Interviewer: This nanobody covers a helical face of its target, glutaredoxin, along with the loop at the end of that chain.

The target sequence is: MQTLLVKKMQAVIYSNGSQECERMAALLESLGGEFLEYKLNKHFTQRSFENEFGEGATYPQVSLGYKHVGNMHDTLHFLQEKGMLVGQ

The starting binder is: QVQLQESGGGLVQAGGSLRLSCAASGSLSDAILVGWYRQAPGKEREFVAAIIGYDFLFYRDSVKGRFTISRDNAKNTVYLQMNSLKPEDTAVYYCAALELDDGKPTWYWGQGTQVTVSS

Structure prediction before any mutation:
């Protein structure tokens, strides 16, 4: 169930290229989901990021399906609670 | 490619402690994630604790404050200190690592070690 649910959700990550962002992206990819990465100053600006996620929002920001989940900690918590942080 | 081997499991009374070790056949310093999962009979495998990157620690809510994950990169070893153990912690505990293998994130798993907590 969990692996199938992740594989059917499109994961979106808003990245500034930091190591934390790269690790979040690799973890999401390893769980089998479809994956899109939007990069700062290629696909969005810092201003648009803060308008969307709030002033002081940290990188990365993650959406799973149509739900904005939050930063890396929020995303790990969400995956763990939903039984999706299973590994393969 | 890495091989992982757990040790330190056993039978313990509720309220007791155990320390699990996971020895790796090679360096874990560049792993995306190193951590612990567990599986009780008739249940799906579940996340317990992880180190993501060098020092980002994440815990399942039900073990937070009781379990501590750590690693010793010089020894290629990951630890799980389990305190205040409860019967619901009874499971086979697996060490896991997520690494890039030719650019592809790949999961590696140990064989597991049994932890049994008696009431």

How do they meet?

Designer: All structures and outcomes here are computed predictions, with no binding measured. Numbering runs sequentially along each chain, without an antibody scheme. The binder's CDR1 loop touches target Arg23, while CDR2 lies against the target helix bearing His73, Leu76, His77 and Gln80. CDR3 covers target Leu27 and Ser30 and, with the framework, meets the target's tail, Leu85 to Gln88.

Interviewer: What does the binder's first trial, Ile32Tyr/Ile52Glu/Phe58Asn, do?

Designer: It is expected to help, and becomes the working design. The binder shifts, and Tyr32 reaches target Met72 and Leu76 as well as Arg23. Where Ile52 only rested on target Leu76, Glu52 adds hydrogen bonds to His73 and Gln80. Asn58 trades phenylalanine's broad packing for hydrogen bonds to target His77 and Gln80. Polar partners plausibly suit this helix, though no single mutation can take the credit.

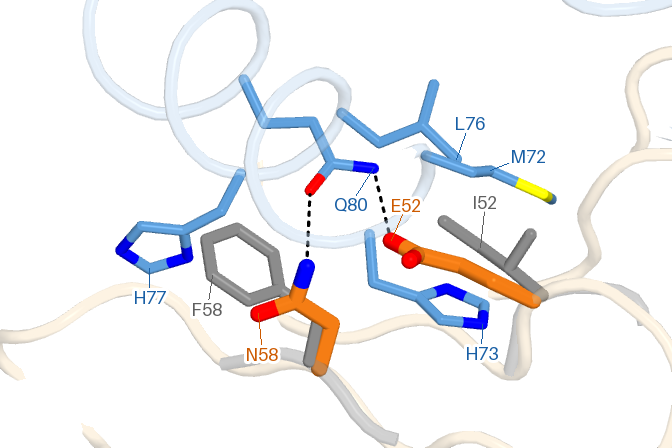
Phe58Asn and Ile52Glu, with the old binder overlaid on the new pose, old side chains gray, new ones orange, and target residues including His73, His77 and Gln80 blue. Throughout, dashed lines are the polar contacts of just the one model drawn; the text follows the consensus of the predictions, so the two can differ.

Interviewer: And Tyr32Ile/Phe56Tyr/Asn58Glu/Leu100Phe?

Designer: This is expected to hurt. Ile32 keeps target Leu76 but loses Arg23 and Met72. Glu58 gives up the hydrogen bond to target Gln80 and sits near Glu81, which may repel it.

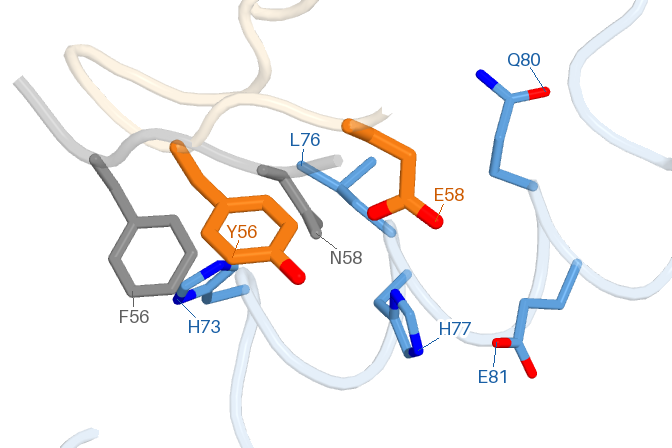
Asn58Glu and Phe56Tyr beside target His73, His77, Gln80 and Glu81.

Interviewer: What about Ala31Leu/Leu33Tyr/Asn58Tyr/Pro105Ser?

Designer: It is expected to hurt badly. Tyr33 and Ser105 gain hydrogen bonds, but Tyr58 exchanges those with target His77 and Gln80 for one to the His73 backbone. Binder Glu52 also loses its bond to target Gln80, so a disturbed polar network may be the cost.

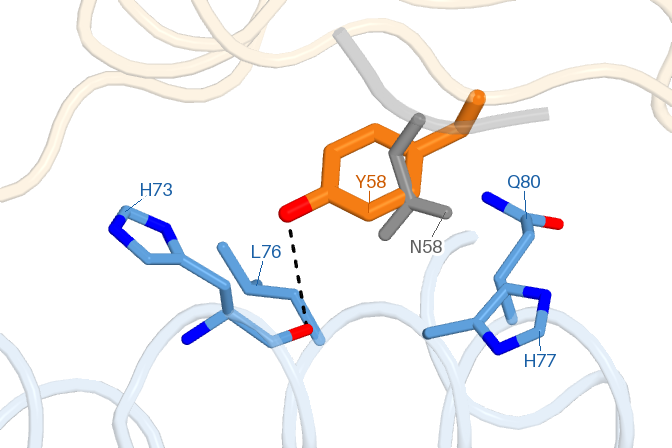
Asn58Tyr with target His73, His77 and Gln80.

Interviewer: How does Asp30Tyr/Tyr32Trp/Trp107Tyr fare?

Designer: The prediction is that it hurts greatly. Trp32 adds target Met24 and Leu27 to its contacts, but Tyr30 finds no stable partner, and Tyr107 loses target Gly87 while bonding to the Leu85 backbone. Wider packing at one position apparently cannot carry the set.

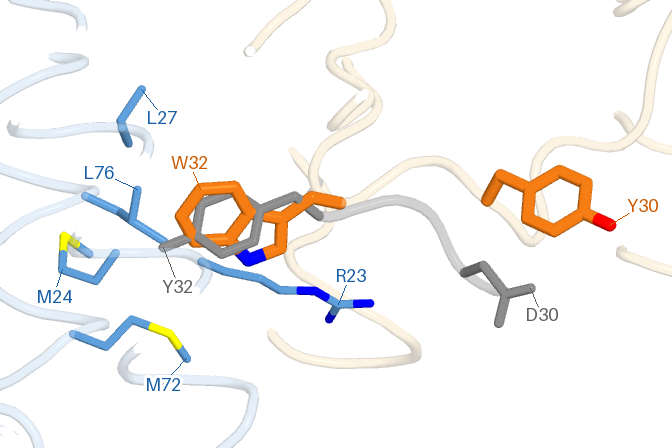
Tyr32Trp and Asp30Tyr with target Arg23, Met24 and Leu27.

Interviewer: And Ala50Leu/Tyr59Gly/Gly103Ala?

Designer: These mutations are expected to hurt severely. The binder can no longer be placed reliably. All three original residues only graze the target, so their contacts don't explain it.

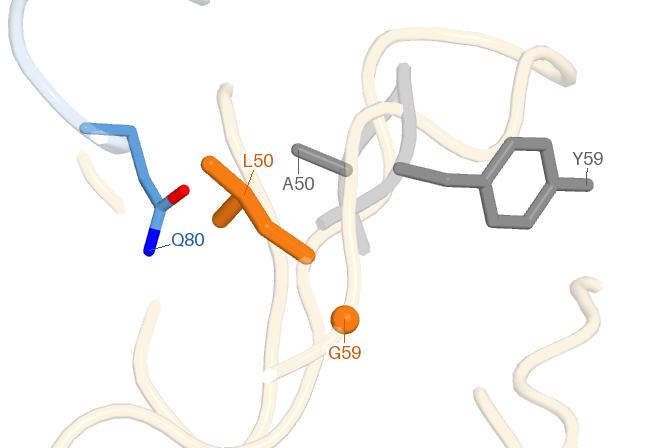
Ala50Leu and Tyr59Gly with target Gln80.

Interviewer: What comes of Asp30Gly/Gly53Ser/Pro105Leu/Trp107Phe?

Designer: It should hurt a great deal, and no dependable pose emerges. In the working design, Pro105 rests on target Ser30, and Trp107 on target Leu85 and Gly87. Losing a rigid residue and shrinking a ring could loosen CDR3's hold.

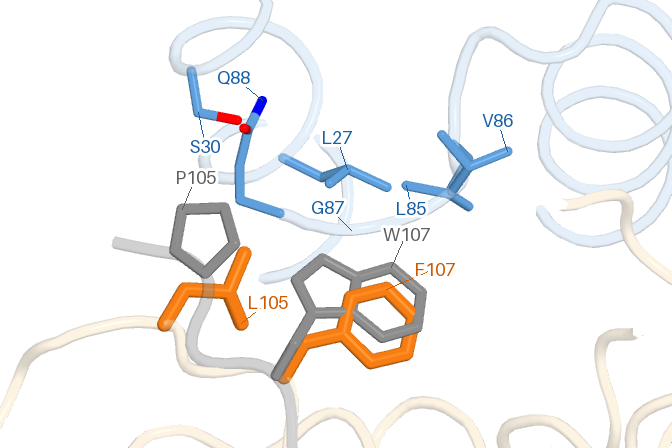
Trp107Phe and Pro105Leu, overlaid on the earlier pose, with target Ser30, Leu85 and Gly87.

Interviewer: And Asn58Glu/Tyr59Trp/Leu100Phe/Pro105Tyr?

Designer: This trial is predicted to hurt sharply. Its new contacts are uncertain, but it replaces Asn58, a partner of target His77 and Gln80, with an acid that may again be repelled by target Glu81.

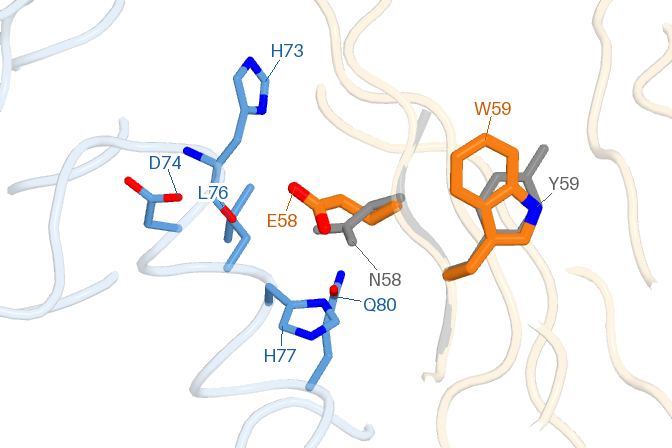
Asn58Glu and Tyr59Trp on the earlier pose, with target His77 and Gln80.

Interviewer: What about Gly53Ala/Phe56Trp/Tyr59Met/Gly103Tyr?

Designer: Expect it to hurt heavily, leaving no trustworthy placement. Phe56 had leaned on target His73, while the others scarcely met the target. Replacing two glycines might strain the loops, but that is conjecture.

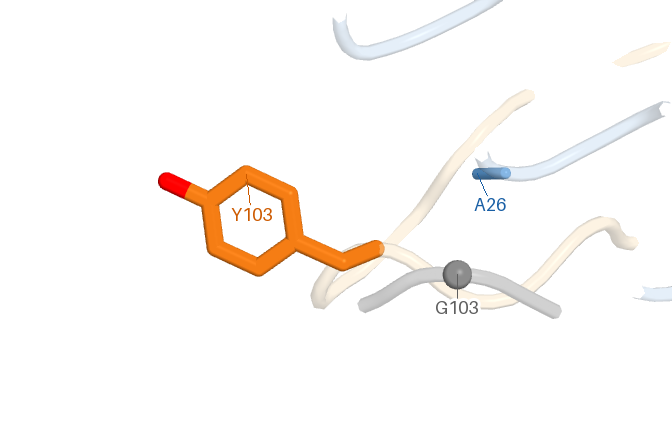
Gly103Tyr on the earlier pose, with target Ala26.

Interviewer: How about Glu52Arg/Phe56Val/Leu98His?

Designer: It is expected to hurt greatly, and the pose is unresolved. Glu52 had hydrogen-bonded to target His73 and Gln80. Arginine is longer and oppositely charged, so it probably cannot fill that role.

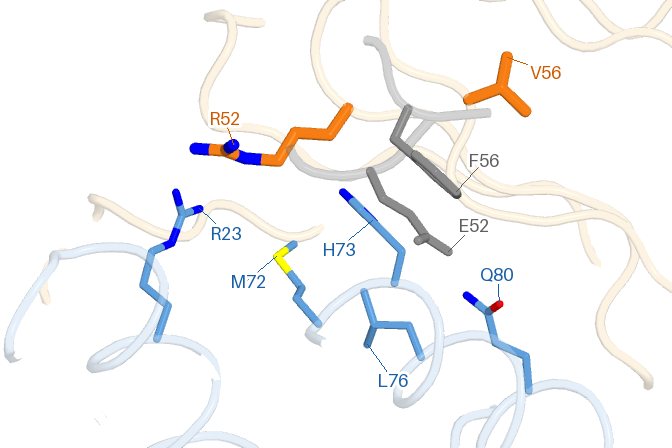
Glu52Arg and Phe56Val on the earlier pose, with target His73, Leu76 and Gln80.

Interviewer: And Tyr32Asp/Phe56Ser/Tyr59Pro?

Designer: Together they are predicted to hurt badly, with no reliable complex. Tyr32 had covered target Arg23, Met72 and Leu76, and a short, charged aspartate seems a poor match for the latter two. The ring against target His73 goes too.

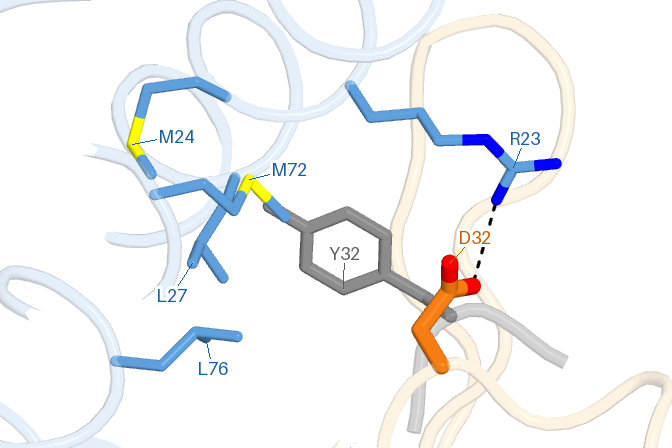
Tyr32Asp with target Arg23, Met72 and Leu76.

Interviewer: What does Tyr32Ile/Asn58Asp/Trp107Glu do?

Designer: It should hurt severely, and the binder's position becomes uncertain. The rings covering target Met72 and Leu85 both disappear, and aspartate lacks the amide that lets Asn58 donate a hydrogen bond. Any of these could matter.

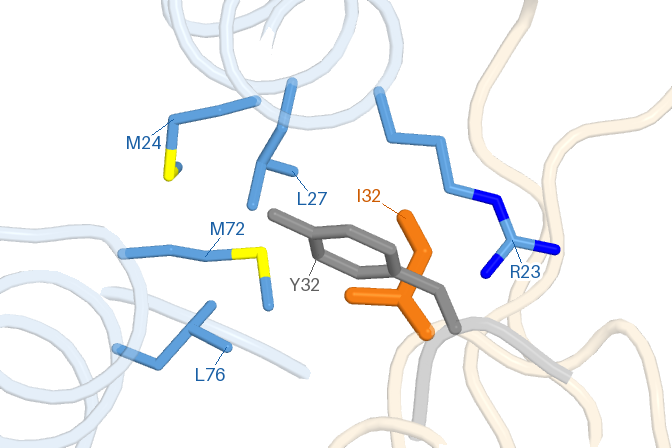
Tyr32Ile with target Arg23, Met72 and Leu76.

Interviewer: And Asp30Glu/Ala31Trp/Trp107Leu?

Designer: That is expected to hurt a lot, giving no convincing pose. Leucine may not span target Leu85 and Gly87 as Trp107 does, and the enlarged CDR1 residues may crowd target Arg23, which their predecessors only brushed.

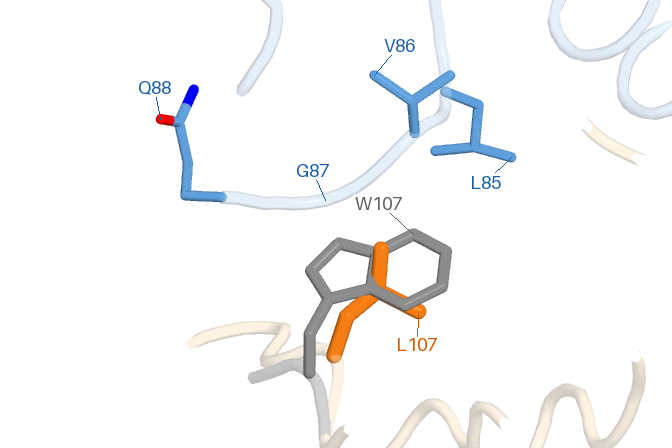
Trp107Leu on the earlier pose, with target Leu85 through Gln88.

Interviewer: What about Leu33His/Glu52Asp/Gly103Pro?

Designer: The set is predicted to hurt greatly. Aspartate keeps Glu52's charge but may fall short of target His73 and Gln80. Without a dependable pose, the other two mutations, at positions with little contact, remain equally suspect.

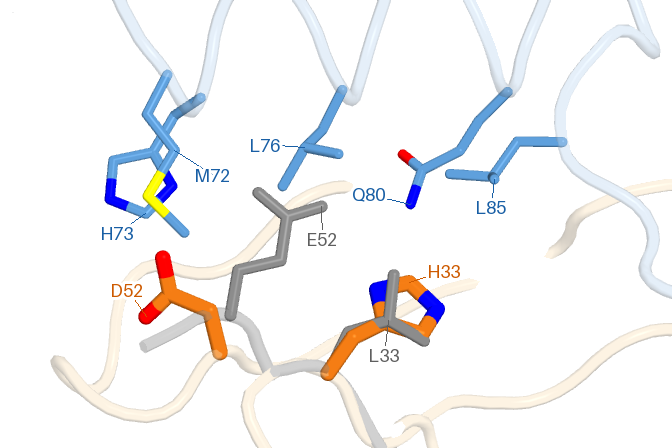
Glu52Asp and Leu33His on the earlier pose, with target His73, Gln80 and Leu85.

Interviewer: And Asp30Gly/Leu33Phe/Asp55Gly/Phe56Tyr?

Designer: This is expected to help, and all four mutations join the working design. Asp30 had only skimmed target Arg23; now the backbones of binder Gly30 and Ala31 hydrogen-bond to it. Phe33 settles on target Leu76, whereas Leu33 hardly touched the target. Binder Tyr32 gains target Leu27 and a bond to the Arg23 backbone. Tyr56 stays on target His73, Gly55 makes no lasting contact, and Glu52 loses its bond to target Gln80. Glycine may let CDR1 fit more closely, though Asp30Gly also appears in an earlier losing set.

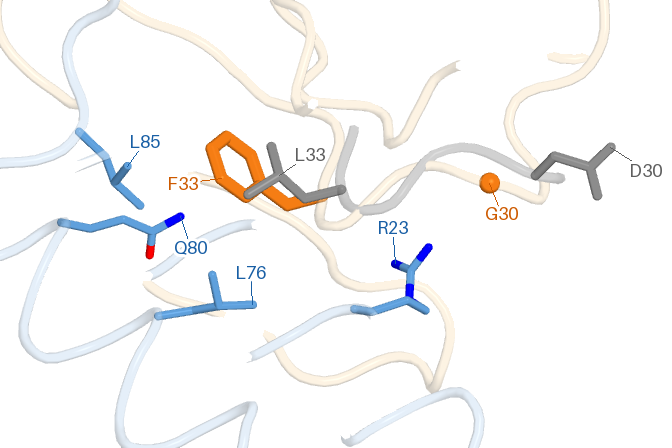
Leu33Phe and Asp30Gly with target Arg23 and Leu76.

Interviewer: How does Tyr32Glu/Tyr56Asn/Leu57Ser/Gly103Tyr fare?

Designer: Expect it to hurt badly. Glu32 retains target Met72 and Leu76 but loses Arg23 and Leu27, and CDR1's backbone bonds to target Arg23 vanish. Asn56 still meets target His73 and the other two remain peripheral, so suspicion falls on the lost ring at position 32.

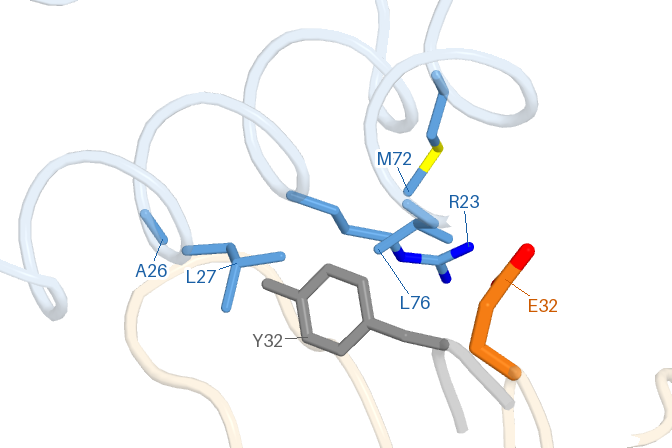
Tyr32Glu with target Arg23, Leu27, Met72 and Leu76.

Interviewer: What about Tyr32Ile/Tyr54Gly/Trp107His?

Designer: It is predicted to hurt heavily. Ile32 touches only target Leu76, and the same backbone bonds disappear, suggesting that tyrosine helps seat the loop. Gly54 loses a faint contact with target Glu20. His107 bonds to the target's Leu85 backbone but covers less of the tail.

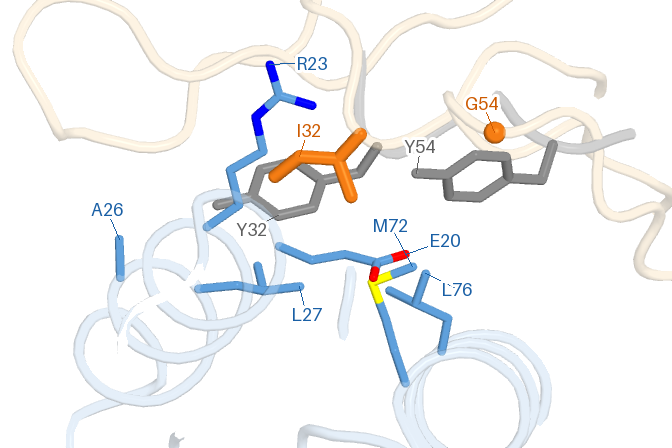
Tyr32Ile and Tyr54Gly with target Glu20, Arg23 and Leu76.

Interviewer: And Leu57His/Asn58Gln/Trp107Leu?

Designer: These are expected to hurt severely, leaving the placement unclear. Glutamine's extra carbon could misalign the amide that bonded to target His77 and Gln80, but the tryptophan on the target's tail is lost as well.

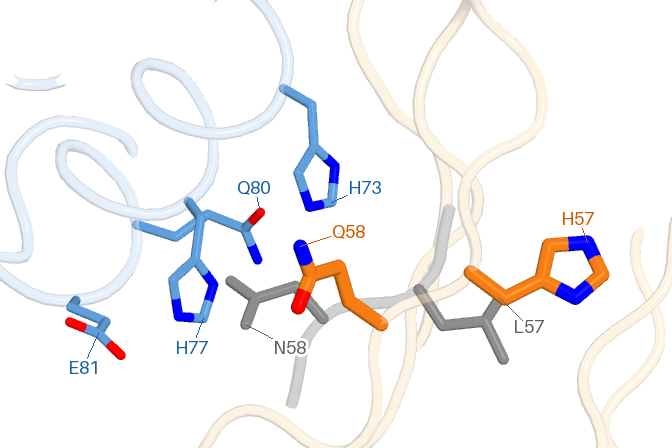
Asn58Gln and Leu57His with target His73, His77 and Gln80.

Interviewer: Which design comes out best overall?

Designer: The one carrying Asp30Gly/Ile32Tyr/Leu33Phe/Ile52Glu/Asp55Gly/Phe56Tyr/Phe58Asn. It is predicted to be far better than the start, with a confidently modelled interface.

Its sequence is: QVQLQESGGGLVQAGGSLRLSCAASGSLSGAYFVGWYRQAPGKEREFVAAIEGYGYLNYRDSVKGRFTISRDNAKNTVYLQMNSLKPEDTAVYYCAALELDDGKPTWYWGQGTQVTVSS

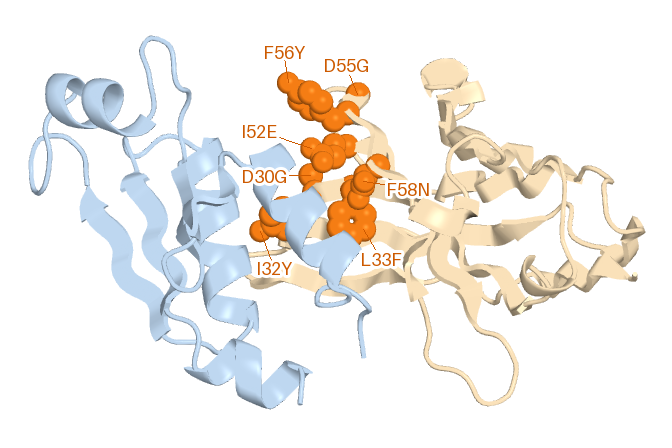
The final complex, with the target pale blue, the binder pale orange and side chains that differ from the start as orange spheres.

Interviewer: So what does this target want from a binder?

Designer: The predictions favor aromatic packing beside well-placed hydrogen bonds. In CDR1, that means Tyr32 across target Arg23, Leu27, Met72 and Leu76, Phe33 on target Leu76, and a backbone able to bond to target Arg23. In CDR2, Glu52 and Asn58 supply polar partners for target His73, His77 and Gln80, with a ring at binder position 56 alongside. Binder Trp107, joined by framework Tyr37 and Trp109, covers the target's tail.

They disfavor sets that put a smaller or acidic residue at binder position 32, shrink Trp107, alter the length or charge of Glu52 or Asn58, or replace Tyr59. Because the mutations always come in groups, each of these preferences is an inference.